Client: The target is a DUF2007 domain-containing protein from Roseibacillus, possibly just one domain of it: MKELFRHHDHAKVGLLESILTEAGIEIFLRNRNLTMSGLSEIPIPEFYPAICVVNEEDEERALQIVSTFLEDEKRPLGEDWTCPSCKESVPDSMSECWNCQTAAEPVG

The starting antibody Fv is: VH: EVQLVESGGGLVQPGGSLRLSCAASGFTSRVPMMHWVRQAPGKGLEWVASILLGPGDTYYADSVKGRFTISADTSKNTAYLQMNSLRAEDTAVYYCARHGSYNEIYWGQGTLVTVSS VL: DIQMTQSPSSLSASVGDRVTITCRASQRVYSDNGFAWYQQKPGKAPKLLIYSASNLASGVPSRFSGSRSGTDFTLTISSLQPEDFATYYCQQVHKYGTRTFGQGTKVEIK

How does it sit?

Consultant: All structures and binding changes here are computed predictions, not observations. Numbering runs sequentially along the heavy chain (HC) and light chain (LC). The Fv lies across the target's helices, with HC M33, HC H99, LC V93 and LC R99 gathered around target E22. HC loops also reach target I19, R61, T68 and D72, while LC K95 forms a salt bridge with target E57.

Client: The first trial pairs HC H to K at position 35 with LC V to R at position 93. The histidine grazes target E22, and the valine packs against it.

Consultant: It comes out far behind the start in the prediction, with no reliable pose. Positive charge might suit a glutamate, but two long side chains may crowd it.

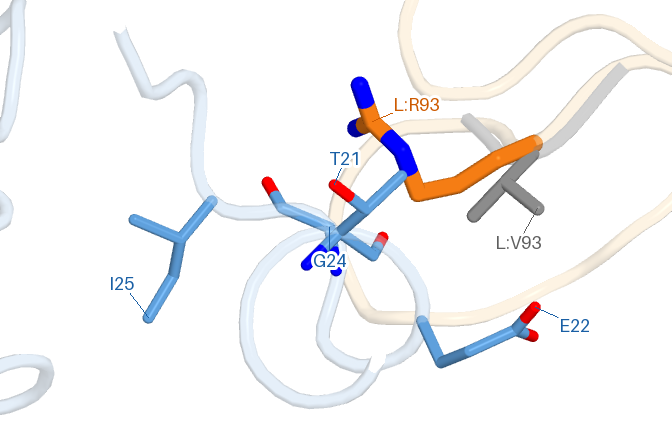
LC V93R overlaid on the earlier pose near target T21, E22 and G24, with the old side chain gray, the new orange and the target blue. Throughout, dashed lines are the polar contacts of just the one model drawn; the text goes by what most predictions agree on, which may be fewer bonds.

Client: What about LC N to Q at position 55? The asparagine just brushes target R32.

Consultant: The prediction is level. The pose shifts and the glutamine finds no lasting contact, suggesting that this touch contributes little.

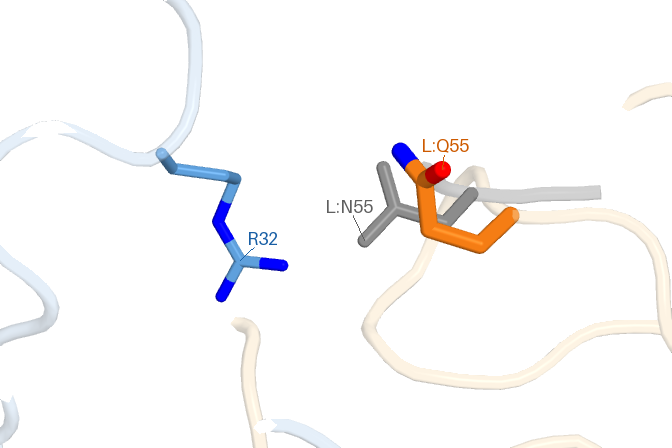
LC N55Q beside target R32.

Client: Next is HC G to T at position 56, with LC G to Y at position 97. The first glycine has no steady contact; the second skims target E22, A23 and G24.

Consultant: That falls far behind, and the model cannot place it confidently. Either loop may need glycine's flexibility or small size.

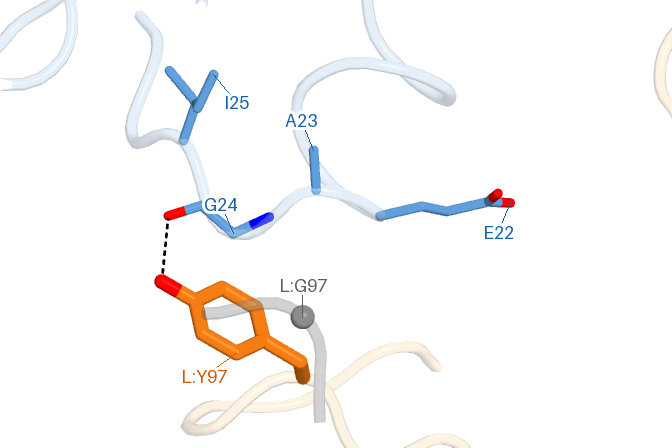
LC G97Y near target E22, A23 and G24.

Client: And HC P to F at position 55, with LC N to T at position 55? The proline rests on target T68, and the asparagine brushes R32.

Consultant: Behind in the prediction, without a dependable pose. Phenylalanine may be too bulky there, though the threonine could share the blame.

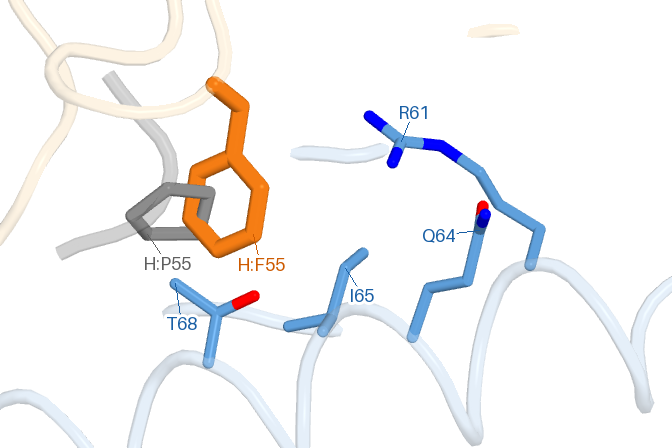
HC P55F near target I65 and T68.

Client: Take LC G to L at position 34 and LC R to I at position 99. The glycine grazes target T21; the arginine salt-bridges E22 and hydrogen-bonds to its backbone.

Consultant: The pair comes out far behind, with no trustworthy pose. Isoleucine can make neither bond, a plausible cause, but leucine may also crowd its loop.

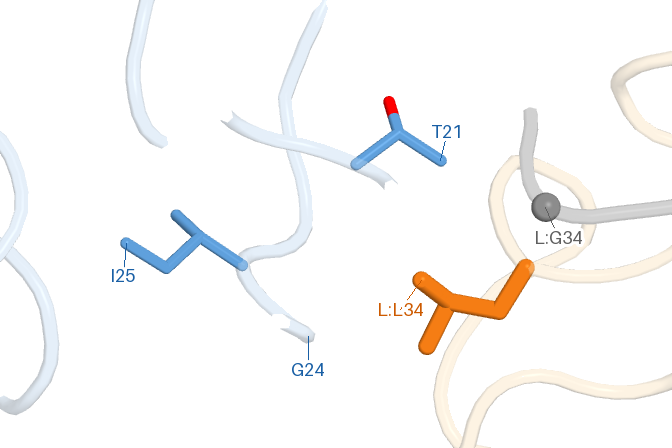
LC G34L near target T21, G24 and I25.

Client: How does HC M to V at position 33 fare alone? The methionine packs against target E22.

Consultant: It draws level. Valine keeps that contact in a shifted pose, so methionine's length seems dispensable.

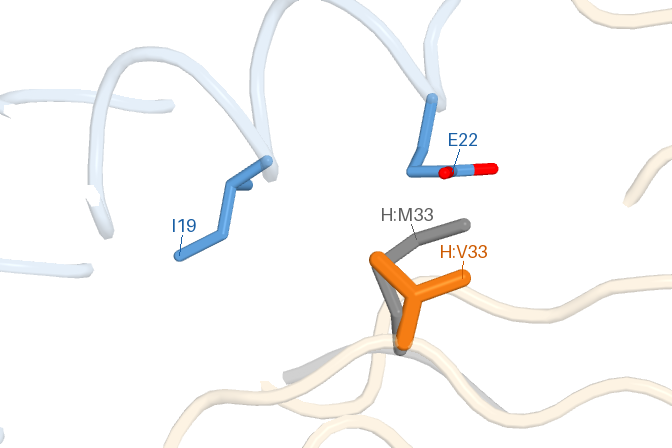
HC M33V by target I19 and E22, with the old binder overlaid on the new pose.

Client: Now HC R to Y at position 30, with LC V to K at position 93. The arginine lies against target D72 and hydrogen-bonds to its backbone; the valine meets E22.

Consultant: The prediction puts it far behind, its pose uncertain. Both trials with a long positive residue at LC 93 fare badly, hinting at limited room, although neither isolates that edit.

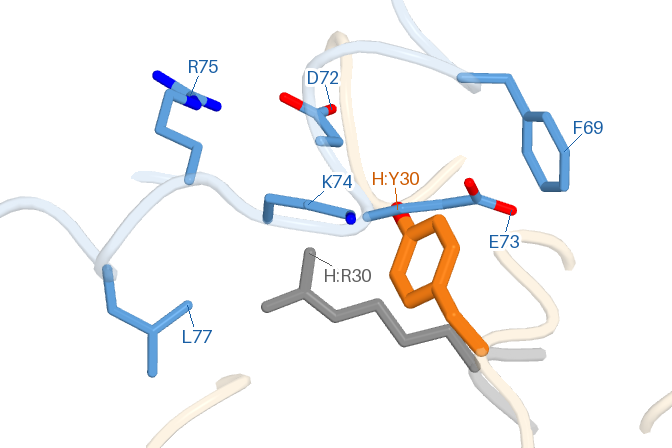
HC R30Y overlaid on the earlier pose near target D72, E73 and R75.

Client: Suppose HC M to V at position 33 returns with LC R to K at position 99. Both old residues contact target E22.

Consultant: This comes out ahead in the prediction, and both edits enter the running best. The pose shifts: lysine keeps both bonds to E22 and also packs against it, while valine adds target I19. Since valine alone is level, the gain probably comes from the slimmer lysine or the combination.

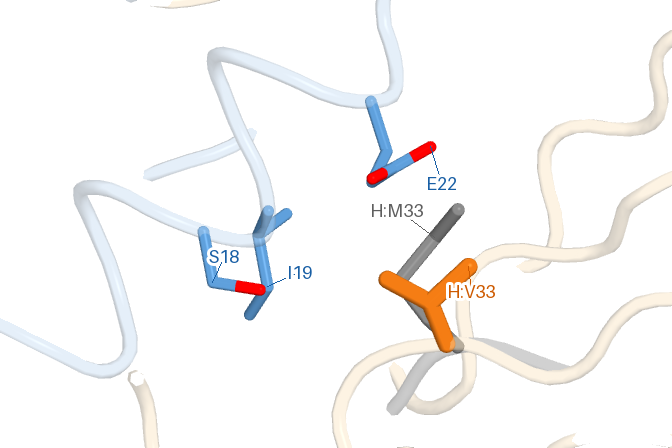
HC M33V by target S18, I19 and E22, with the old binder overlaid on the new pose.

Client: From there, what of HC P to L at position 32 and HC L to Y at position 52? The proline sits on target L15 and I19; the leucine grazes I19, E22, A23 and I65.

Consultant: They land far behind. Both new residues pack against I19, and tyrosine against I65 too, but packing on L15, A23 and T68 is lost. The extra bulk may push neighbours away.

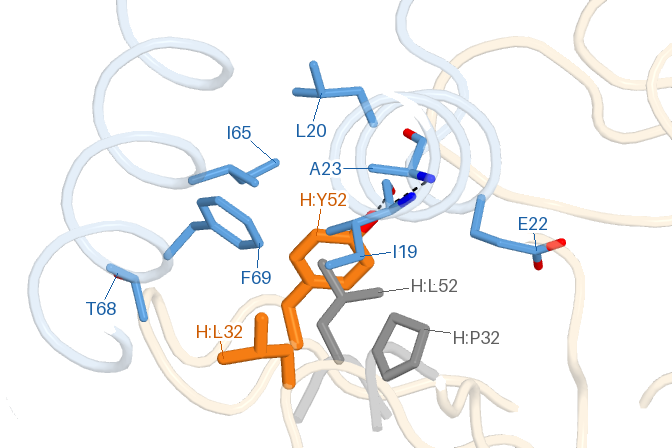
HC L52Y and P32L around target I19, A23 and I65.

Client: Consider HC P to T at position 55, with LC Y to R at position 96. The proline now touches target I65 and T68; the tyrosine skims A23 and G24.

Consultant: Neither ahead nor behind. Both replacements keep those contacts, so a compact residue seems sufficient at HC 55.

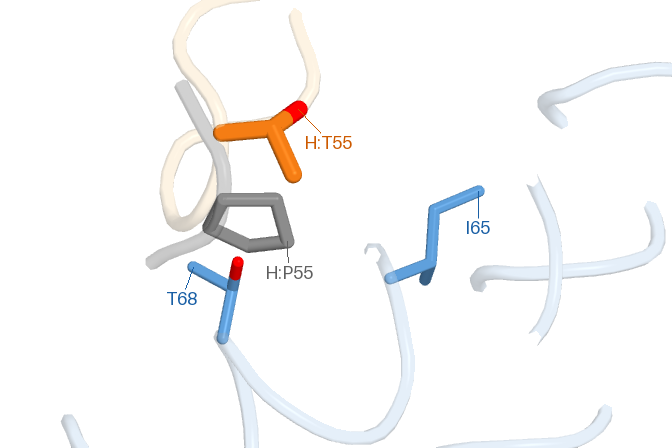
HC P55T against target I65 and T68.

Client: And LC S to A at position 31, with LC Y to K at position 96? The serine packs on target E26 and hydrogen-bonds to it through its backbone; the tyrosine skims A23 and G24.

Consultant: Level again. Alanine retains the packing without the bond, and lysine only grazes A23. Neither old side chain appears essential.

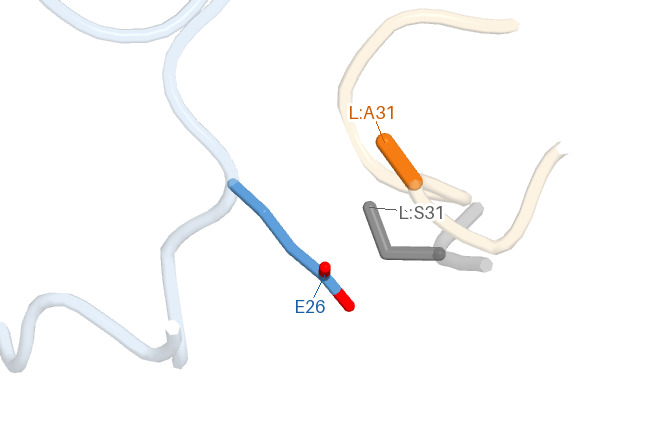
LC S31A beside target E26, with the old binder overlaid on the new pose.

Client: What about LC K to N at position 99, where lysine grips target E22?

Consultant: It drops far behind in the prediction. Short, neutral asparagine hardly reaches E22, and the pose shifts, bringing HC framework against target P91, S93 and M94. This single edit points to a need for reach and positive charge.

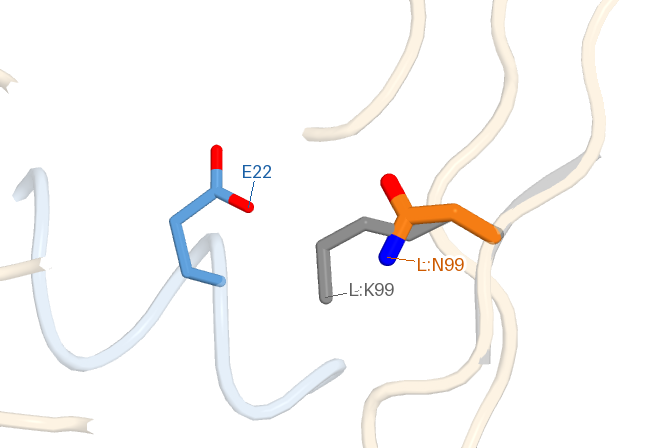
LC K99N beside target E22, with the old binder overlaid on the new pose.

Client: Next, HC G to S at position 54, with LC Y to D at position 96. The glycine lightly touches target T68 and D72, the tyrosine A23 and G24.

Consultant: The prediction stays about level. In a shifted pose, serine packs against target F69 and hydrogen-bonds to D72, while aspartate makes no steady contact. The new bond brings no evident net gain.

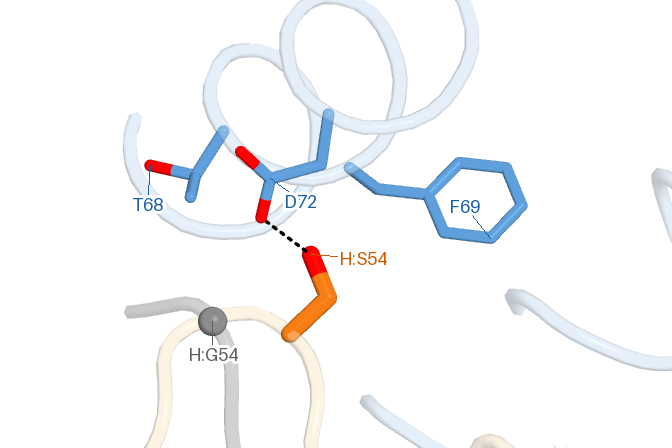
HC G54S near target T68, F69 and D72.

Client: And HC G to N at position 54, with HC Y to L at position 59? The glycine is by target T68 and D72, and the tyrosine rests on A23.

Consultant: Also level. Asparagine merely grazes target D72 and S93, and leucine E22. As the pose moves, neighbouring contacts are both gained and lost, perhaps cancelling out.

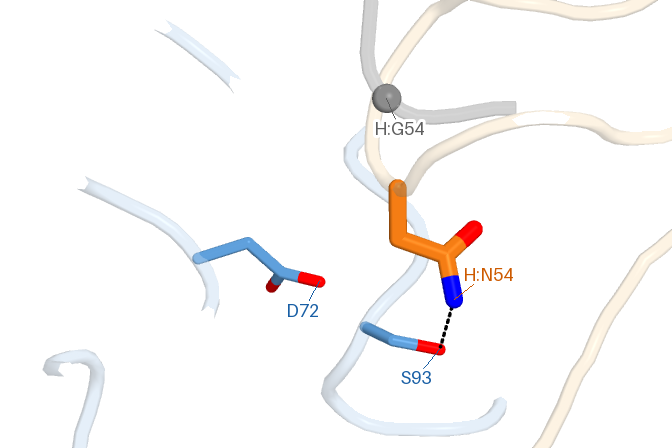
HC G54N near target D72 and S93.

Client: How about HC P to N at position 32 alone? That proline packs on target L15 and I19.

Consultant: It comes out ahead and becomes the running best. Asparagine scarcely touches either residue, but HC R30 gains packing on target D72, and HC V31 on T68 and F69. Removing proline's rigid ring may let the loop settle better.

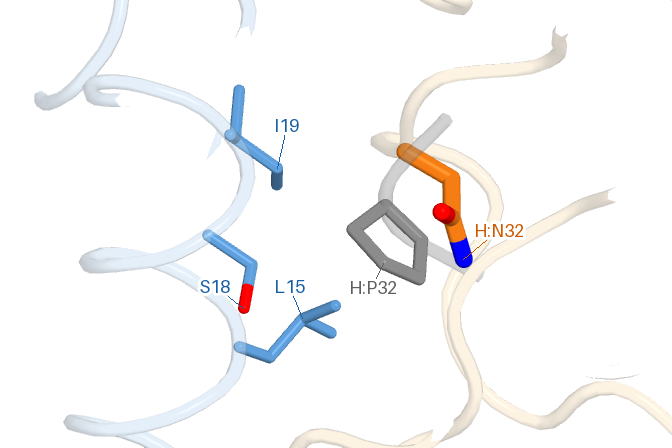
HC P32N near target L15, S18 and I19.

Client: Then comes HC S to H at both positions 29 and 101. The first serine grazes target L15, F69 and D72, the second A11, K12 and L15.

Consultant: The prediction places it ahead, and both histidines join the running best. HC H29 packs against target L15, F69 and E73, and HC H101 against A11 and L15. The rings probably cover surface that serine leaves open, though their shares cannot be separated.

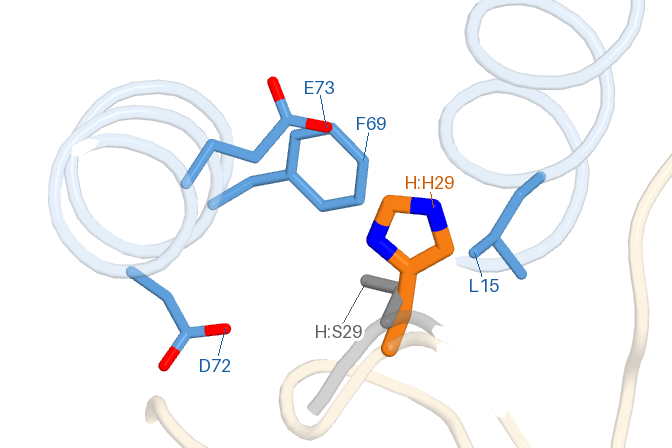
HC S29H among target L15, F69, D72 and E73.

Client: What of HC H to R at position 35, with LC K to E at position 95? The histidine now packs on target E22, and the lysine salt-bridges E57.

Consultant: That comes out behind. Arginine gains a salt bridge to E22, but glutamate loses the one to E57, and HC CDR3 sheds some packing. Either charge reversal or crowding could be responsible.

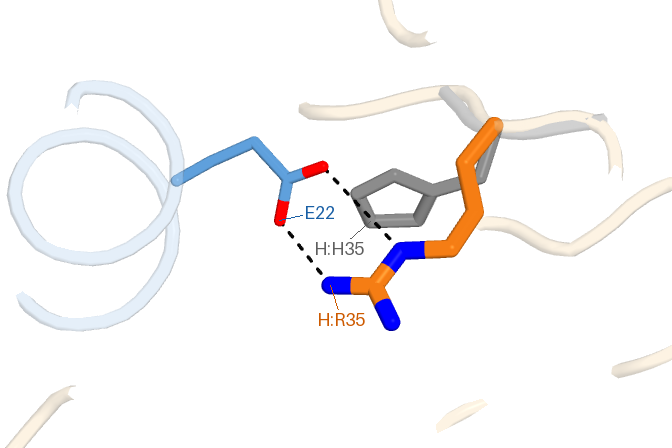
HC H35R beside target E22, with the old binder overlaid on the new pose.

Client: And HC L to K at position 52, with HC N to G at position 103? The leucine packs on target I65; the asparagine lies on G14 and hydrogen-bonds to E17.

Consultant: Far behind in the prediction. The pose shifts, both replacements make only glancing contact, and the E17 bond disappears. Charge beside hydrophobic I65 may add to the cost.

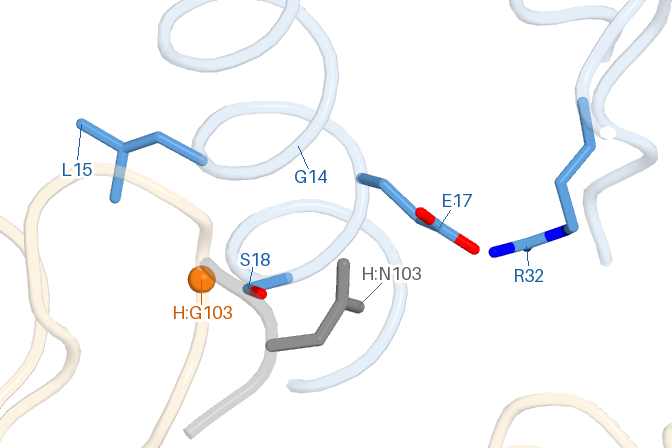
HC N103G near target G14, E17 and S18.

Client: Which design is best overall?

Consultant: The one from the two-histidine trial: VH: EVQLVESGGGLVQPGGSLRLSCAASGFTHRVNVMHWVRQAPGKGLEWVASILLGPGDTYYADSVKGRFTISADTSKNTAYLQMNSLRAEDTAVYYCARHGHYNEIYWGQGTLVTVSS VL: DIQMTQSPSSLSASVGDRVTITCRASQRVYSDNGFAWYQQKPGKAPKLLIYSASNLASGVPSRFSGSRSGTDFTLTISSLQPEDFATYYCQQVHKYGTKTFGQGTKVEIK

It carries HC H29, N32, V33 and H101, plus LC K99. It comes out far ahead of the start in the prediction, with a moderately confident interface.

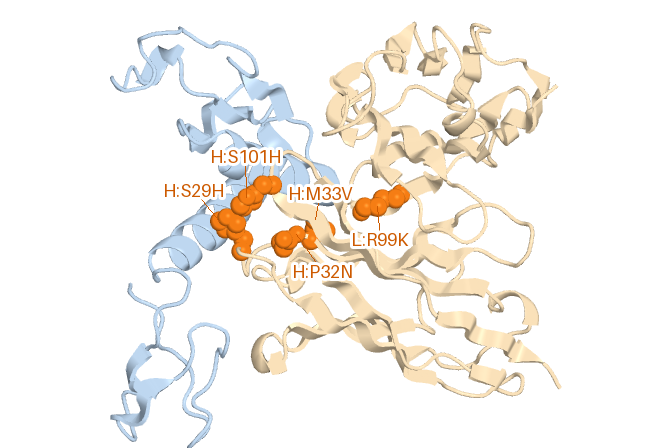
The final complex, target pale blue and binder pale orange, with changed side chains as orange spheres.

Client: So what does this target want?

Consultant: The predictions favor a long positive side chain at LC 99, preferably lysine, on target E22, flanked by valines at HC 33 and LC 93. They favor histidines at HC 29 and 101 around target L15, and asparagine over proline at HC 32. With less certainty, they support keeping LC K95 for target E57, HC N103 for E17, HC L52 for I65, and something compact at HC 55. LC 96 tolerates variety. They argue against a short, neutral LC 99 and, from paired edits only, against crowding E22 with more positive residues or putting bulky side chains at LC G34 or G97.